# Nanobody substitutions against a Gp15 family bacteriophage protein

Target, a Gp15 family bacteriophage protein from Mycoplasmopsis: MPLLIDYIQDLDLIVSAFKAQYNISPDMILKLKGKEFIAYLSALSDDTLLSKVITARSLDDSQLSDGYKELKKRFKLNLRANENSASSALVSFAKAMGRKGL

Starting nanobody, numbered sequentially along its chain: QVQLVESGGGLVQAGGTLKLSCAASGSQHGIKFTAWYRQAPGKQRELVASILRLDDTGYADSVKGRFTISKDNAENTLYLRMNSLKPEDTAVYYCKATRVNGFFFRDYWGQGTQVTVSS

Predicted complex (target, then binder):
Amino acid sequence: MPLLIDYIQDLDLIVSAFKAQYNISPDMILKLKGKEFIAYLSALSDDTLLSKVITARSLDDSQLSDGYKELKKRFKLNLRANENSASSALVSFAKAMGRKGL
Amino acid sequence: QVQLVESGGGLVQAGGTLKLSCAASGSQHGIKFTAWYRQAPGKQRELVASILRLDDTGYADSVKGRFTISKDNAENTLYLRMNSLKPEDTAVYYCKATRVNGFFFRDYWGQGTQVTVSS
Repeated sequence: MPLLIDYIQDLDLIVSAFKAQYNISPDMILKLKGKEFIAYLSALSDDTLLSKVITARSLDDSQLSDGYKELKKRFKLNLRANENSASSALVSFAKAMGRKGL
Repeated sequence: QVQLVESGGGLVQAGGTLKLSCAASGSQHGIKFTAWYRQAPGKQRELVASILRLDDTGYADSVKGRFTISKDNAENTLYLRMNSLKPEDTAVYYCKATRVNGFFFRDYWGQGTQVTVSS
């Protein structure tokens, strides 16, 4: 199962999108429960850069226009070798939600 | 859960026109990609036409200028208007929708509708 978000690598995109759409500060993002965070993430406007990046990562290049292919390349996730996909998603989420400064 | 049902296929002579419909039911929340694929006997399923997000359309080179994809968001129905049909367009045509959230994606497929173009 491929990861669509790395909360360390994508931190700036997450903070930018949540501030722009919800006026939620980084400190308040840290206070969201997991279900709340997923709900906000899923309801992001198609206009946010994070939403576009998530879309680009979820689709094959054959499904993407040139602009979305460039977004996918520019925001390519840098995954570790031998990383378990389910465990990696959970670990990345916990790190992002537990980090000071997010 | 999304369910997709195709209709509008049939037998048509070369040069003719068909309009395919794909009625979607269930929640449309998070659907970011809708498309028509086709599979001819003995060949792999191939992308024919797509809409990415709201209005970013794409077409296979073999159908550009002849086929038009469109979507009625009020009725949750995806269309494929096929003009100037050729025998090589003969295939089962499938509707696809992809739901995306921040962690996962999921594909939904219809069961297909047969299009047969006679020479």

All structures and outcomes here are computed predictions, not measurements, and real binding may differ.

## 1. K32->Y

In the starting nanobody, K32 of CDR1 formed a salt bridge with target D46. Tyrosine ranked worse, leaving the start as the current lead. The candidate could not be placed reliably, perhaps because a neutral ring cannot replace the charge pairing.

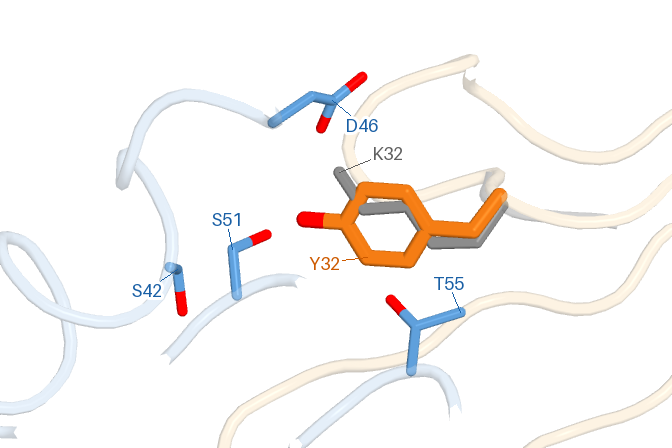
K32->Y overlaid on the earlier pose near target S42, D46, S51 and T55, with the old side chain gray, the new one orange and target residues blue. Each close-up shows one of several predicted models, with close polar atoms joined by dashes; the text follows the consensus of the predictions, so the two can differ.

## 2. G102->M

G102 in CDR3 only grazed target L4, I5, L41 and I54. Methionine brought a large predicted gain and became part of the current lead. It settled against target L41, L44, L50 and I54, probably filling a hydrophobic hollow that glycine left empty. That apparently outweighed the loss of hydrogen bonds from binder H29 to target S42 and binder R53 to target S51.

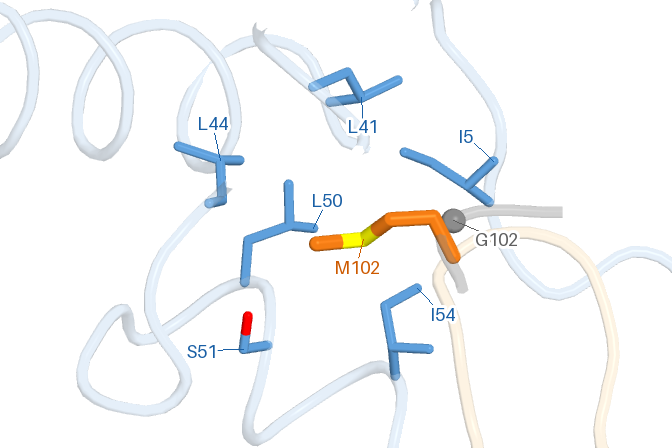
G102->M amid target L41, L44, L50 and I54.

## 3. R53->K + G58->N + F104->R

R53 in CDR2 hydrogen-bonded to target T55, Y68 and the D46 backbone. G58, also in CDR2, had no lasting contact, and F104 in CDR3 lay against target M1. Predicted affinity fell, and the set was dropped.

Binder N58 brushed target S62 and R104 still met M1, but lysine held only D46. Losing arginine's branched hydrogen-bonding group is a plausible cause, though no substitution was isolated here.

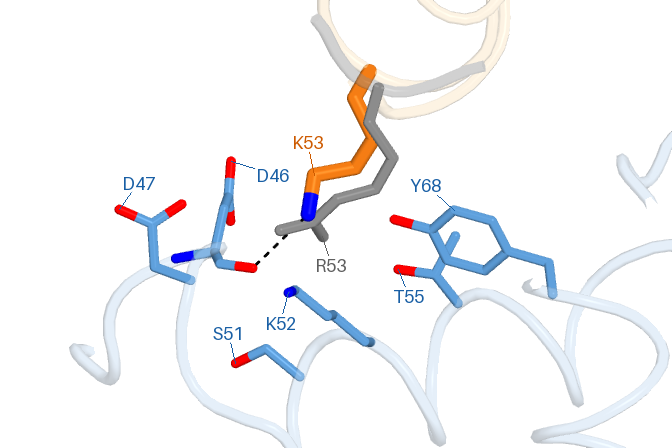
R53->K near target D46, T55 and Y68.

## 4. K96->W

K96 in CDR3 lightly touched target Q63. Tryptophan was predicted to diminish binding sharply and was discarded. No dependable pose emerged, so crowding by the rigid indole is only a guess.

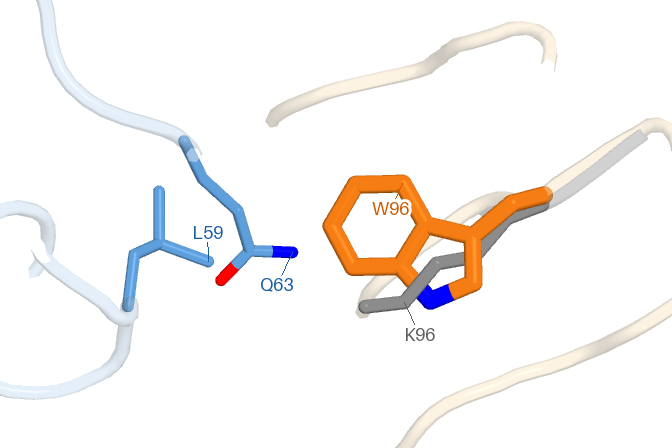
K96->W overlaid on the earlier pose beside target L59 and Q63.

## 5. G58->N

Binder G58, without a steady target partner, was now changed alone. The candidate ranked about level with the current lead, which stayed. Asparagine merely skimmed target S62, suggesting that it had not caused the loss in candidate 3.

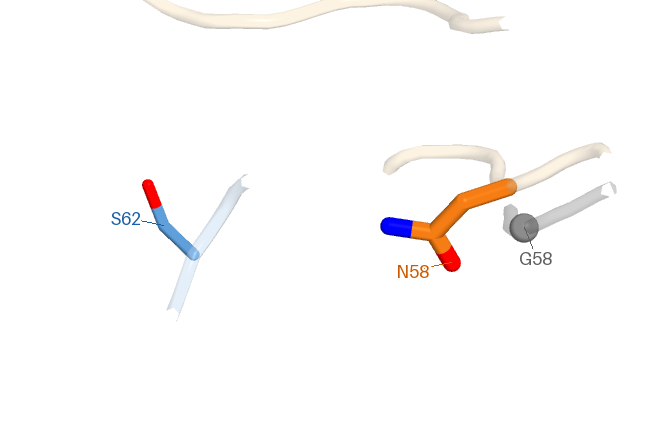
G58->N beside target S62.

## 6. D56->Y

D56 in CDR2 hydrogen-bonded to target S65. Tyrosine ranked far worse and was rejected. The model found no convincing arrangement, possibly because a large ring cannot stand in for a short carboxylate accepting a bond from serine.

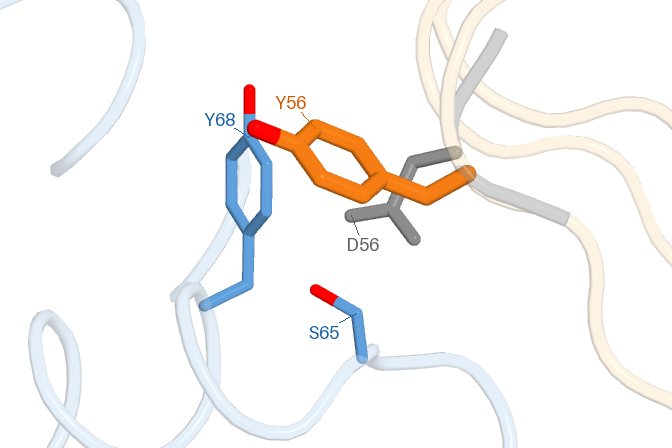
D56->Y near target S65 and Y68.

## 7. F33->A + L52->Y + F104->I

F33 in CDR1 rested on target L59 and Q63, L52 in CDR2 on target L64 and Y68, and binder F104 on target M1. The combination gave a large predicted loss and was abandoned. With an uncertain pose and several hydrophobic contacts altered at once, no single substitution could be blamed.

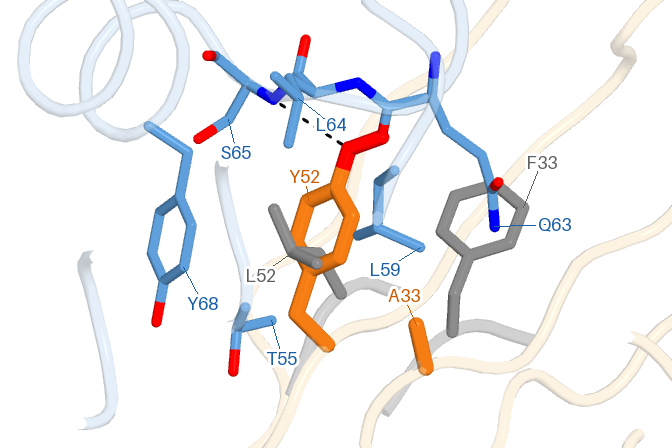
L52->Y and F33->A near target L59, Q63, L64 and Y68.

## 8. L52->W

Binder L52, nestled against target L64 and Y68, became tryptophan. Predicted affinity fell steeply, so leucine stayed. This candidate also lacked a trustworthy pose. The space may be too tight for an aromatic ring, which would fit candidate 7 as well.

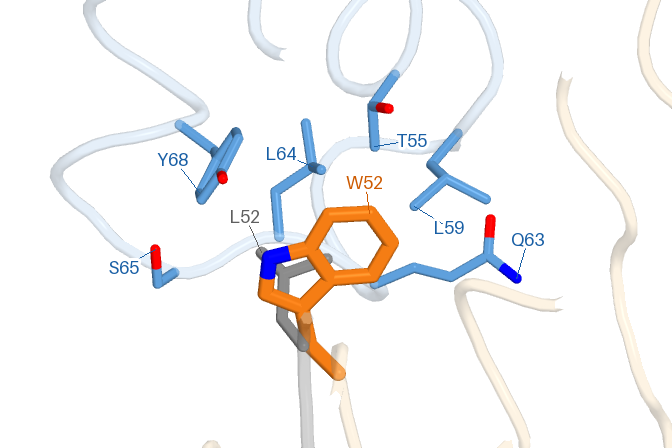
L52->W near target L64 and Y68.

## 9. G58->N + V100->I + F104->R

V100 in CDR3 contacted target I54 and S58, while binder G58 had no firm partner and F104 met target M1. Together the substitutions were predicted to boost binding, and all entered the current lead.

Isoleucine lay across target T55, S58 and L59, asparagine grazed S62, and arginine kept M1. Binder L52 traded target L64 for L59, and R53 gained a salt bridge to target D47. Isoleucine's extra carbon may cover the helix better, but it was never tested alone.

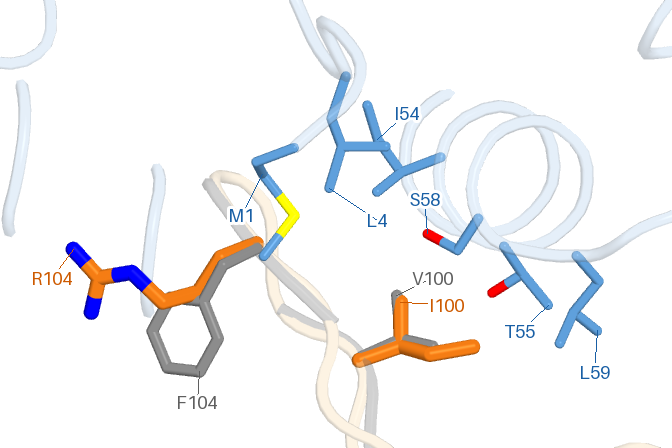
V100->I and F104->R with target M1, T55, S58 and L59.

## 10. L54->D

L54 in CDR2 made no persistent contact with the target. Aspartate ranked better and was carried forward. It formed a salt bridge with target K52 and a hydrogen bond with Y68, so an idle hydrophobic side chain seems to have become a useful polar one. Binder R53 moved its salt bridge from target D47 to D46, and N58 engaged target L64 and the S62 backbone.

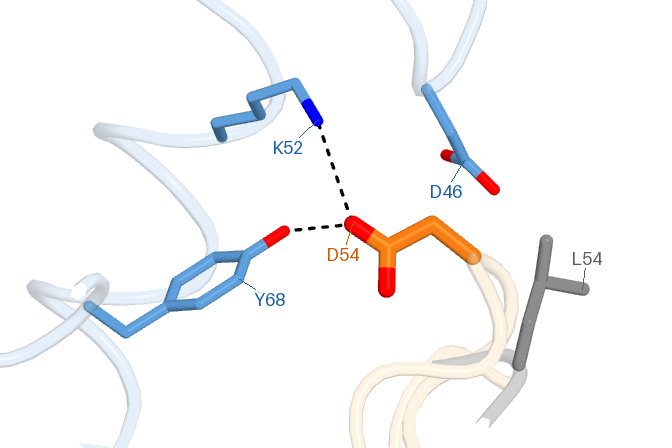
L54->D near target D46, K52 and Y68.

## 11. K96->Y

Binder K96 still only brushed target Q63. Tyrosine produced a predicted loss and was not kept. It touched Q63 just as faintly, while binder D54 lost target K52, M102 lost L44, and F105 lost P2. As with tryptophan, a ring here may disturb the fit without adding anything.

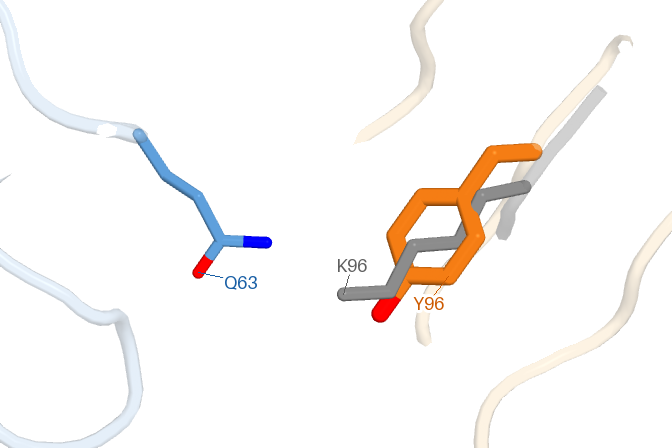
K96->Y beside target Q63.

## 12. D56->H

Binder D56 now leaned on target Y68 besides bonding to S65. With histidine, predicted affinity dropped sharply, and the current lead stood. The Y68 contact survived, but the S65 bond vanished, as did the salt bridge from binder D54 to target K52. Together with the tyrosine result, this suggests that a small acidic group suits the site better than a ring.

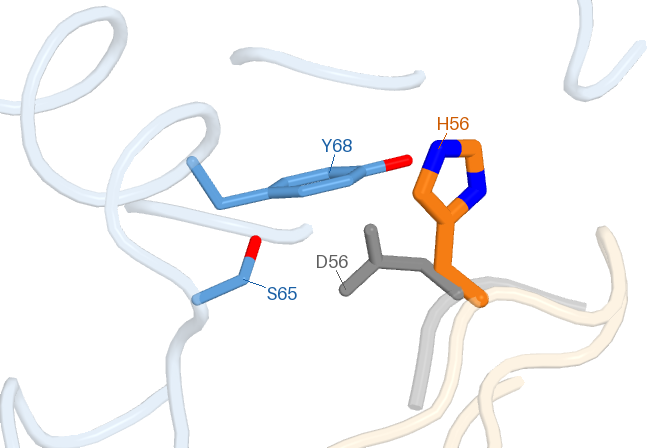
D56->H near target S65 and Y68.

## 13. S50->R + M102->L + R104->E

S50 in CDR2 skimmed target Q63, binder M102 sat among target L41, L44 and I54, and R104 touched target M1. This candidate ranked far worse and was set aside. It yielded no credible pose, leaving open whether added bulk, leucine's branching or the charge reversal was responsible.

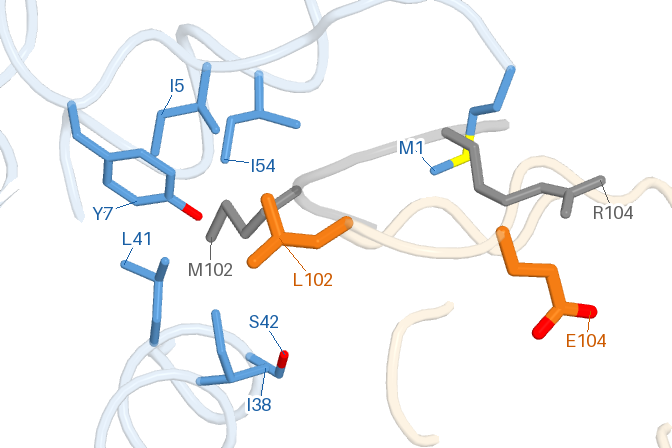
M102->L and R104->E near target M1, L41 and I54.

## 14. S50->T + R53->W + D56->G

Binder S50 was in slight contact with target Q63, R53 paired with D46, and D56 engaged S65 and Y68. A large predicted loss ruled the set out.

Threonine gained a hydrogen bond to the target Q63 backbone. However, tryptophan met D46 without a salt bridge, glycine hardly reached S65, and binder D54 lost target K52 and Y68. The collective loss of CDR2's polar links probably outweighed the new bond.

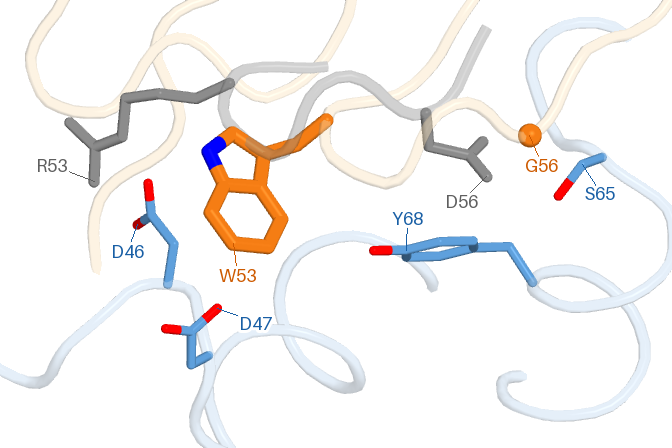
R53->W and D56->G near target D46, S65 and Y68.

## 15. R104->Y

Binder R104 lay against M1 at the target's N-terminus. Tyrosine left predicted affinity essentially unchanged, so arginine remained. The ring also met M1, while binder M102 exchanged target L44 and I54 for S42. Phenylalanine had made the same M1 contact, suggesting little need for a particular chemistry.

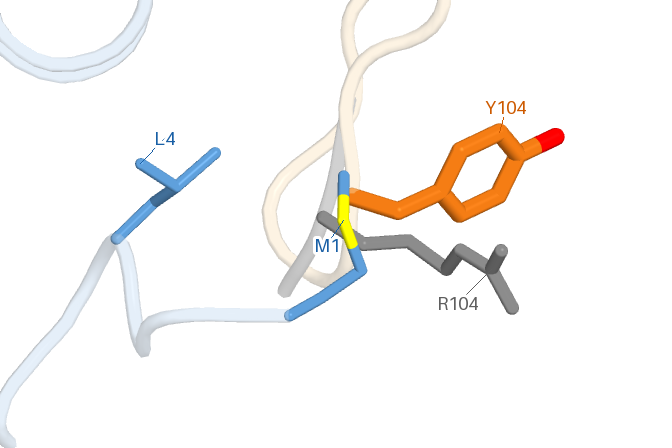
R104->Y near target M1 and L4.

## 16. L52->V + D56->N + F105->L

Binder L52 contacted target T55 and Y68, D56 held S65 and Y68, and F105 in CDR3 covered target M1, P2, L4 and S58. The substitutions were predicted to diminish binding greatly, and none was retained.

Valine met target L59 and Y68, and asparagine preserved the S65 bond, but leucine only grazed S58. Binder R53 and D54 both lost their salt bridges. A disturbed CDR2 network or thinner CDR3 packing could explain the result.

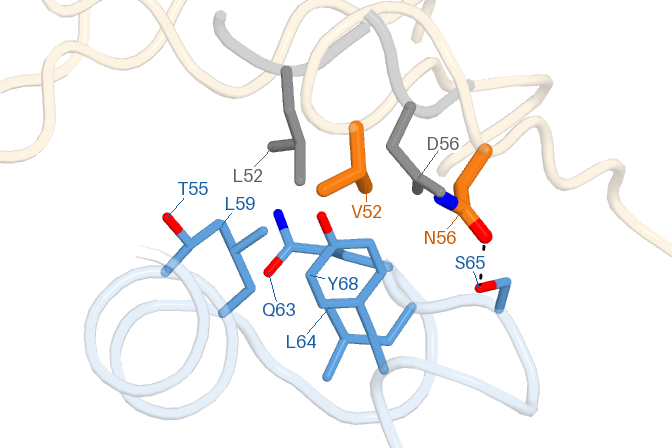
L52->V and D56->N near target L59, S65 and Y68.

## 17. F33->A

Binder F33, resting on target L59 and Q63, was changed by itself this time. Predicted affinity rose, making this the current lead. Alanine kept L59, binder framework L47 reached target S62 and Q63, and binder S50 bonded to the Q63 backbone. Removing the ring probably let these surfaces approach, and candidate 7's loss more likely came from its other substitutions.

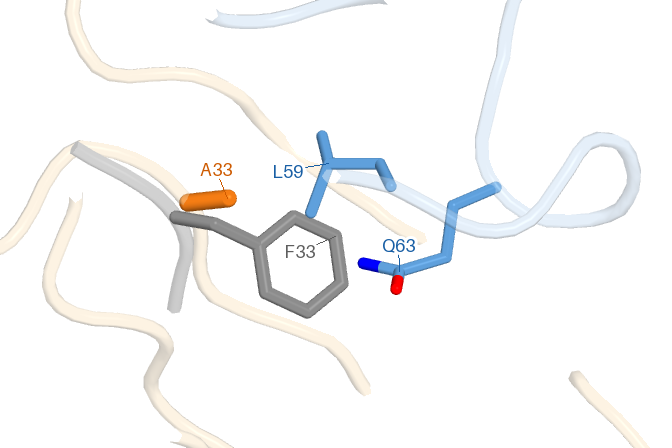
F33->A beside target L59 and Q63.

## 18. F105->A

Binder F105 spread over target P2, L4 and S58. Alanine ranked about the same, and phenylalanine was kept. Only faint contacts with target M1, L4 and S58 remained at this position, and binder I100, M102 and R104 each lost some packing. The contacts do not explain why this cost so little.

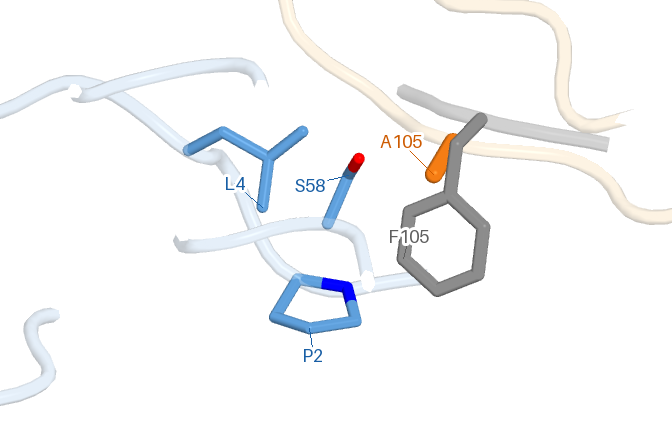
F105->A near target P2, L4 and S58.

## What the predictions favor against this target

Candidate 17 was the best overall, ranking far better than the start with a confidently modelled interface. It carried F33->A + L54->D + G58->N + V100->I + G102->M + F104->R.

Final nanobody: QVQLVESGGGLVQAGGTLKLSCAASGSQHGIKATAWYRQAPGKQRELVASILRDDDTNYADSVKGRFTISKDNAENTLYLRMNSLKPEDTAVYYCKATRINMFRFRDYWGQGTQVTVSS

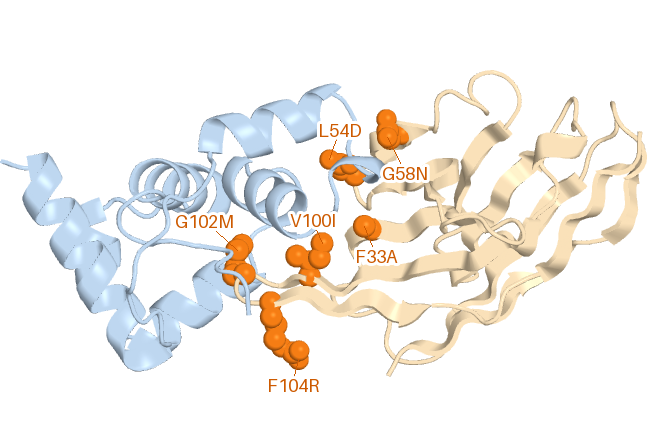
The final complex, with the target pale blue, the binder pale orange and side chains that differ from the start as orange spheres.

The predictions favor hydrophobic CDR3 side chains against the target's helices, above all methionine at binder 102 among target L41, L44 and I54. Binder I100 along target T55, S58 and L59 and the untested F103 against target I5 and I38 extend that surface. Binder positions 104 and 105, near the target's N-terminus, appear more forgiving.

Beside this patch, the model prefers charged and polar partners: binder K32 and R53 for target D46, binder D54 for target Y68, and binder D56 for target S65. A small residue at binder 33 seems to let binder Y37, L47, S50, N58 and K96 gather around target Q63.

The predictions argue against aromatic rings at binder 32, 33, 52, 56 and 96, and against combinations that break CDR2's salt bridges and hydrogen bonds.